The target is a type II toxin-antitoxin system PemK/MazF family toxin from Thomasclavelia ramosa.

Target sequence: MNIKRGEVYYINIENKTNHIQNGHRPYLIVSNNKCNEYSPTLLAVALTTKLKRLEMPTHVEINDLKVKSMALCEQIFTVSRDDICDENYMGTISNKTLHKINIALIESLGIID

Starting binder sequence: DELDKEFERIIKILNELLQIVRGIGFEGSEEFQKSIENLINLVQNVHEAAEEDEDDDFDPEAMMDWLVEKSVERFAEVLEAIARQ

In silico complex, binder last:
């Protein structure tokens, strides 16, 4: 299976604490494609339909899917390749949206200071 | 409720399709079996999420439309594969 950065999959990530948007939901793959090709684990961010705090630099509106949603780039998860299959695929976000995701990830990780 | 009945209906139809594919030996039938099993699991996971009080993160009706679309697609692909036998 050829998983690519910018693809969205419906995955279950075990619930742990309040305020974290894990569990059964769509997740956006953000790990680089070399990692996606070889690694048993990938990086993903959670999506939510609660469009709150859209002004936050780590939140990115997603209009490329059937349901309008928001990526929470401050909530980065490790997902197992074993939890991803063709049937879980929900769509691929546009390059324009992925660029906004890149900026939001940079903000979330504090890379630019 | 109505949404629960829709989830149950999809799962029932997919299980019936799985049994048909298991009973017919054709080229690629094993891949179809795995795909149908994955789809049943997906439908179950979406159903569980719709029942959880986590914040109603994804509209269950929109997810249902997506699941129906995927199921119809898979059904058509299986029928086409059987017809080629």
């Amino acid at each position: 299976m050829n998983i690519k950065r910018g693809e969205v999959y419906y995955i279950n990530i075990e619930n742990k604490t309040n305020h974290i948007q894990n569990g059964h939901r769509p997740y956006l793959i953000v790990s680089n494609n070399k990692c996606n090709e070889y690694s048993p684990t990938l990086l993903a961010v959670a999506l939510t339909t609660k469009l709150k705090r859209l002004e936050m630099p780590t939140h990115v509106e997603i209009n490329d899917l059937k349901v309008k949603s928001m990526a929470l780039c401050e909530q980065i998860f490790t997902v197992s390749r074993d939890d991803i299959c063709d049937e879980n695929y929900m769509g691929t976000i546009s390059n324009k949206t992925l660029h906004k995701i890149n900026i939001a990830l940079i903000e979330s990780l504090g890379i630019i200071d | 409720d109505e949404l629960d009945k829709e989830f149950e209906r999809i799962i029932k139809i997919l299980n019936e399709l799985l049994q048909i594919v298991r009973g017919i030996g054709f080229e690629g039938s094993e891949e179809f079996q795995k795909s149908i099993e994955n789809l049943i699991n997906l439908v179950q996971n979406v159903h569980e999420a719709a029942e959880e009080d986590e914040d109603d993160d994804f509209d269950p009706e929109a997810m249902m439309d997506w699941l129906v679309e995927k199921s119809v697609e898979r059904f058509a692909e299986v029928l086409e594969a059987i017809a080629r036998q």

All structures and binding outcomes here are computed predictions, not measurements.

## D56G, F58L and R74K

Is a mutant with D56G, F58L and R74K predicted to bind better than the starting binder? Yes, and it becomes the parent sequence.

In the binder's loop, Leu58 rests on target Arg25, leaving the patch around Pro26 and Val67 that Phe58 covered. Gly56 gains a backbone hydrogen bond to target Thr49, and binder Asp59 now packs there too. In helix 3, Lys74 loses arginine's salt bridge to target Glu87. Glycine's flexibility may help the loop settle, but no replacement is tested alone.

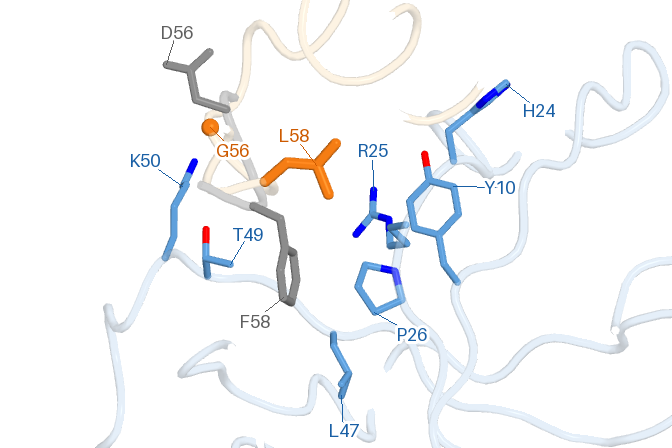
F58L and D56G near target Arg25, Pro26 and Thr49, with old side chains gray, new ones orange and target residues blue. Dashes in these pictures mark polar contacts in a single prediction; the text counts only contacts that most of the models share.

## V46A and W66F

What would you expect V46A and W66F to do to binding? They are predicted to weaken it greatly, leaving no reliable bound structure.

Binder Val46 in helix 2 and Trp66 in helix 3 both lie against target Tyr10, and Trp66 also reaches Met90. Shrinking both probably leaves this hydrophobic surface poorly covered.

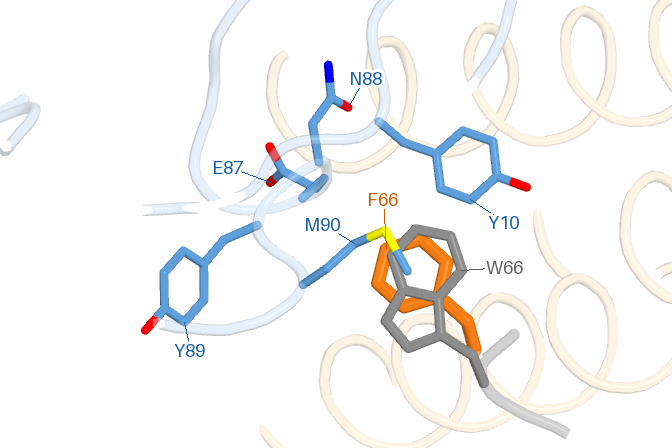
W66F near target Tyr10 and Met90.

## L42E, L58F and D59E

True or false: L42E, L58F and D59E would boost predicted affinity? False; predicted affinity falls sharply, and the binder's position becomes uncertain.

L42E puts a charge in helix 2 where leucine packs against target Tyr10 and Asn88, which could be costly. The loop replacements alter contacts with target Arg25 and Thr49, although the starting binder did accommodate Phe58.

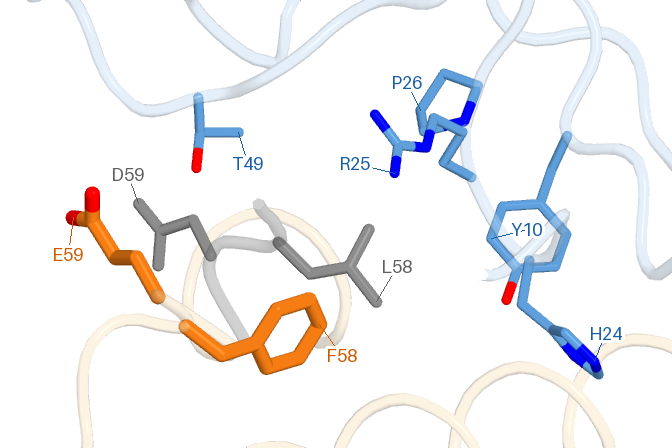
L58F and D59E, laid onto the parent's pose, near target Arg25 and Thr49.

## D59W and A62L

Would a mutant carrying D59W and A62L outdo the parent sequence? Probably not; they are predicted to be about even, so the parent stays.

Binder Asp59 packs only on target Thr49, whereas Trp59 covers the patch Phe58 once occupied and hydrogen-bonds to the backbone of target Leu47. Binder Leu62 adds target Thr49 to alanine's contact with Val67. Meanwhile, helix 2 loses target Asn12 and Asn88 while gaining His24, so the changes may cancel.

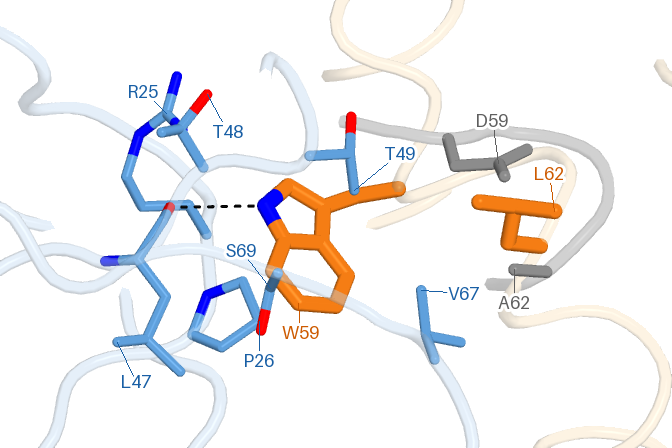
D59W and A62L near target Pro26, Leu47, Thr49 and Val67.

## D57E and W66F

How would D57E and W66F affect modelled binding strength? They are expected to weaken it.

Binder Glu57 keeps the salt bridge to target Arg25 and the backbone pairing with Thr49, but loses aspartate's hydrogen bond to Thr48, perhaps through its extra length. Binder Phe66 holds target Met90 but no longer reaches Tyr10. Because this mutant still docks, V46A probably contributed to the earlier collapse with W66F.

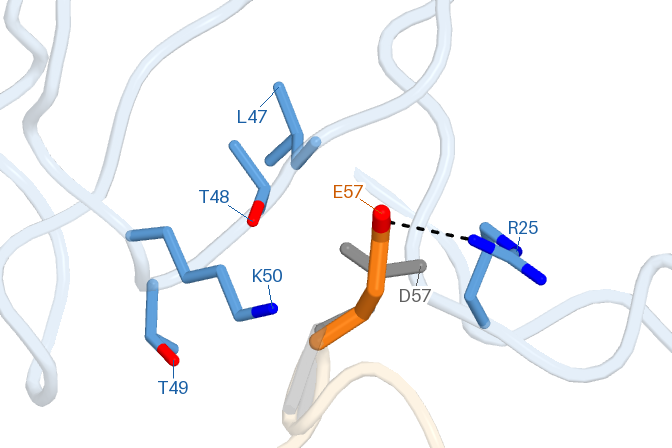
D57E near target Arg25, Thr48 and Thr49.

## S35M and L58V

Is it true that S35M and L58V would raise computed affinity? No; the prediction is far weaker binding, with no dependable docking.

Methionine cannot reproduce the hydrogen bond from Ser35, in the binder's helix 2, to target Glu87. The shorter valine may also reach target Arg25 less well than binder Leu58 does. Either could be responsible.

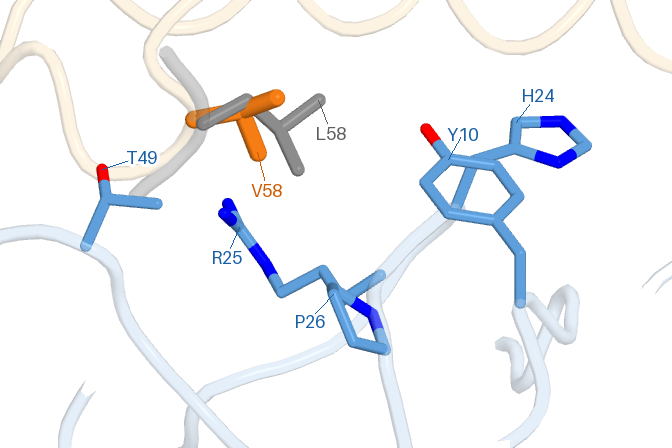
L58V near target Arg25 and Pro26.

## S35N, L42I, D57E and M63L

Suppose S35N, L42I, D57E and M63L were combined: would the mutant beat its parent? Probably not; it falls far short, without a convincing modelled complex.

These modest replacements disturb binder Ser35 at target Glu87, Asp57 at Arg25, and both Leu42 and Met63 at Tyr10. An earlier mutant docked with Glu57, so the other changes in shape probably add to the damage.

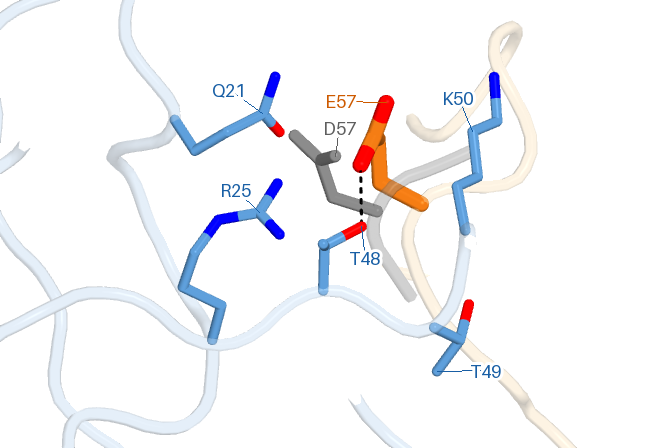
D57E near target Gln21, Arg25 and Thr49.

## A49G and E51Q

What effect on binding would you expect from A49G and E51Q? They are predicted to strengthen it, and both enter the parent sequence.

In helix 2, Ala49 packs on target His24, while Gly49 only grazes it and Tyr10. Binder Asn45 and Glu48 now lie against that histidine, with Asn45 leaving target Asn12 and gaining a backbone hydrogen bond to His24. Removing the methyl group may let the helix sit closer. Binder position 51 makes no lasting target contact either way.

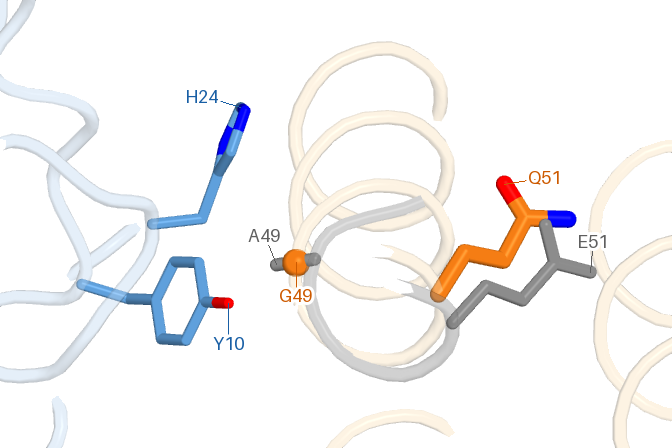
A49G and E51Q with target Tyr10 and His24.

## N45H and D57Y

True or false: N45H and D57Y would tighten modelled binding? False; predicted affinity goes down.

Binder Tyr57 packs on target Arg25 and Thr48 and keeps the backbone pairing with Thr49, but its neutral ring cannot replace aspartate's salt bridge. Binder His45 retains the backbone hydrogen bond to target His24, yet neither it nor binder Glu48 packs there any longer. Both losses plausibly matter.

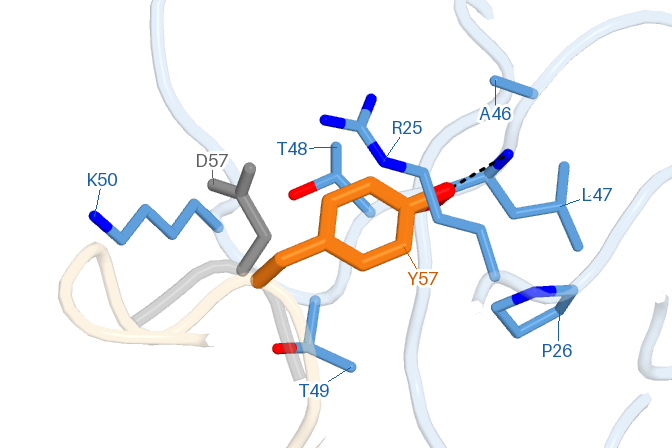
D57Y near target Arg25, Thr48 and Thr49.

## N38F, L39V, A62M and M63A

If built, would a mutant with N38F, L39V, A62M and M63A be expected to bind better than the parent sequence? No; it is predicted to fare far worse, and its placement is unreliable.

Phenylalanine removes binder Asn38's hydrogen bond to target Glu87, which neighboring Leu39 only brushes. In helix 3, M63A strips away a side chain spanning target Tyr10, Val67 and Met90, and added bulk at position 62 may not compensate.

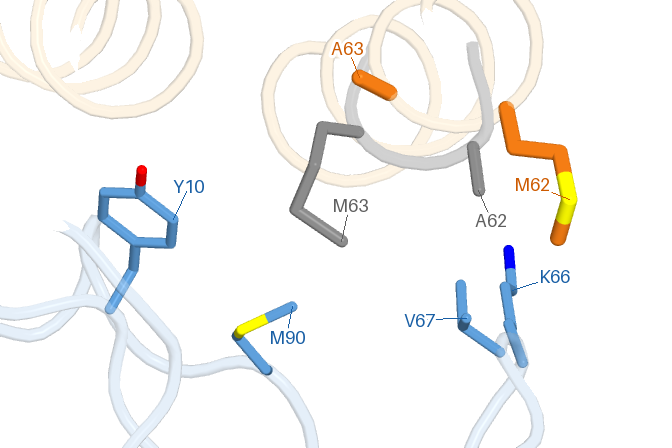
A62M and M63A, laid onto the parent's pose, near target Tyr10, Val67 and Met90.

## L39K and D59M

What might L39K and D59M do to binding? They are expected to weaken it greatly, with no clear bound arrangement.

Binder Leu39 has only marginal contact with target Glu87, and Asp59 rests on target Thr49, so the contacts explain little. A charge at position 39 might disturb packing between the binder's own helices.

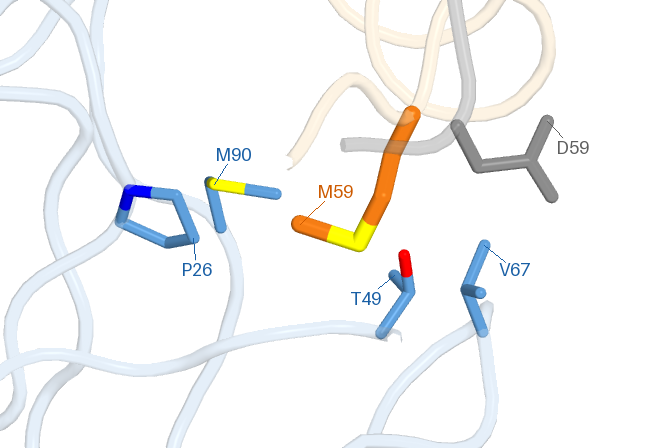
D59M near target Thr49 and Val67.

## N38Y, E48H and D59Y

Would it be true to say that N38Y, E48H and D59Y boost predicted affinity? No; computed affinity drops steeply, and docking is uncertain.

Rings replace binder Asn38 at target Cys85 and Glu87, Glu48 at His24, and Asp59 at Thr49. Since tryptophan was tolerated at binder position 59, bulk there is a less likely cause than disruption of Asn38's hydrogen bond to target Glu87.

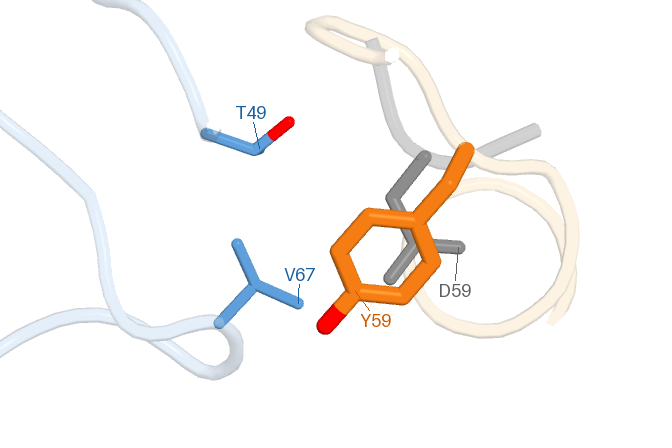
D59Y near target Thr49 and Val67.

## I13G and A50V

Would a mutant with I13G and A50V surpass the parent sequence in predicted binding? Yes, and it becomes the new parent.

Neither binder position 13, in helix 1, nor position 50, in helix 2, steadily touches the target before or after. The contacts do not explain the gain, which may come from within the binder's fold.

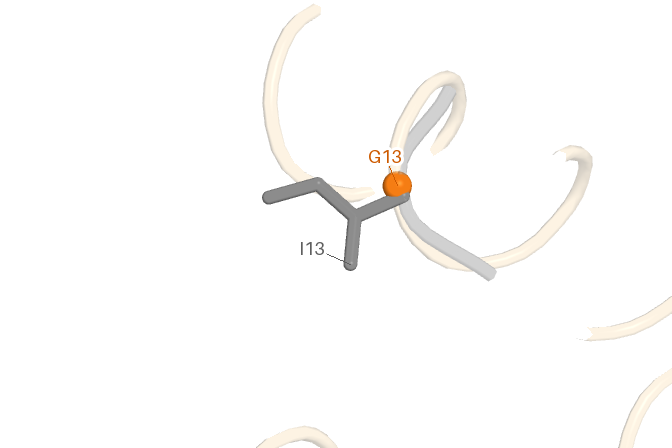
I13G, with no target residue close enough to be drawn.

## L42N, D55W and W66G

How would you expect binding to respond to L42N, D55W and W66G? It is predicted to weaken greatly, as the mutant finds no trustworthy position.

Binder Leu42 and Trp66 both cover target Tyr10. Making one polar and removing the other's side chain likely dismantles that packing. D55W also adds bulk where the binder's loop makes a backbone hydrogen bond to target Lys50.

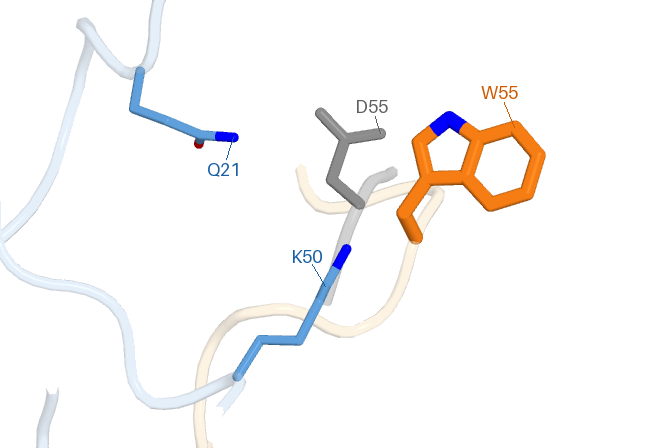
D55W, laid onto the parent's pose, near target Gln21 and Lys50.

## L42V, E48K, E52R and L67I

True or false: L42V, E48K, E52R and L67I would improve computed affinity? True; predicted affinity goes up, and all are carried forward.

Binder Val42 trades target Tyr10 for Glu87 while keeping Asn88. Binder Lys48 packs on target His24 as glutamate did, and Arg52 turns a glancing contact with that histidine into a hydrogen bond. Position 67, in helix 3, has no steady target contact before or after. Binder Lys74 gains a salt bridge to target Glu87, while Lys70 shifts its hydrogen bond from that residue's backbone to Asp86's. A better fit at both His24 and Glu87 may explain the gain.

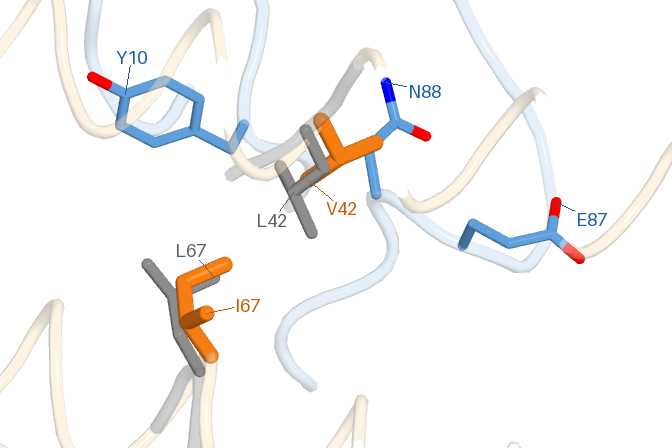
L42V and L67I near target Tyr10, Glu87 and Asn88.

## S35K and K70M

Assuming S35K and K70M were made, would the mutant be expected to bind better than its parent? No; it is predicted to fall far behind and yields no credible complex.

Methionine lacks the amino group with which binder Lys70 hydrogen-bonds to the backbone of target Asp86 and Tyr89. Lysine at binder position 35 could attract target Glu87, but may be too long to take over serine's hydrogen bond.

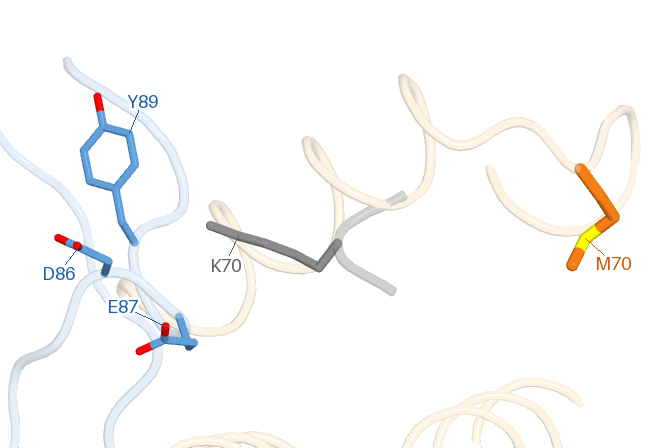
K70M, laid onto the parent's pose, near target Asp86, Glu87 and Tyr89.

## What the target wants

The best design is the mutant that added L42V, E48K, E52R and L67I. It also carries D56G, F58L, R74K, A49G, E51Q, I13G and A50V, and is predicted to bind far better than the starting binder.

Final sequence: DELDKEFERIIKGLNELLQIVRGIGFEGSEEFQKSIENLINVVQNVHKGVQRDEDGDLDPEAMMDWIVEKSVEKFAEVLEAIARQ

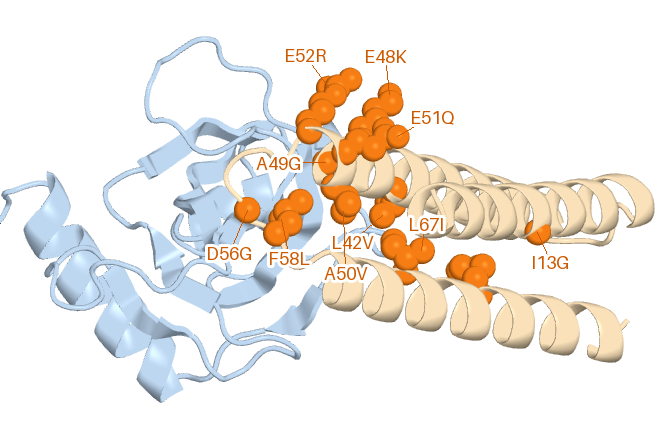
The final complex, with the target pale blue, the binder pale orange and side chains that differ from the start as orange spheres.

The predictions favor a hydrophobic center, with binder Val46, Met63 and Trp66 covering target Tyr10, the latter two also on Met90, and leucine or valine at binder position 42. Around target Glu87, they favor small hydrogen-bonding side chains at binder positions 35 and 38, plus lysines at 70 for the nearby backbone and 74 for a salt bridge. Binder Glu69 likewise pairs with target Lys66.

Target His24 suits binder Asn45, Lys48 and Arg52, with glycine at 49. Target Arg25, Thr48 and Thr49 suit the short, acidic binder Asp57, flanked by Gly56 and Leu58.

Every mutant combines replacements, so individual preferences remain inferences. With that caution, the predictions argue against shrinking the side chains at binder positions 46, 63 and 66, making 42 polar, enlarging 35 or 38, or replacing Asp57 or Lys70. Extra bulk at 59 and 62 brings no predicted advantage.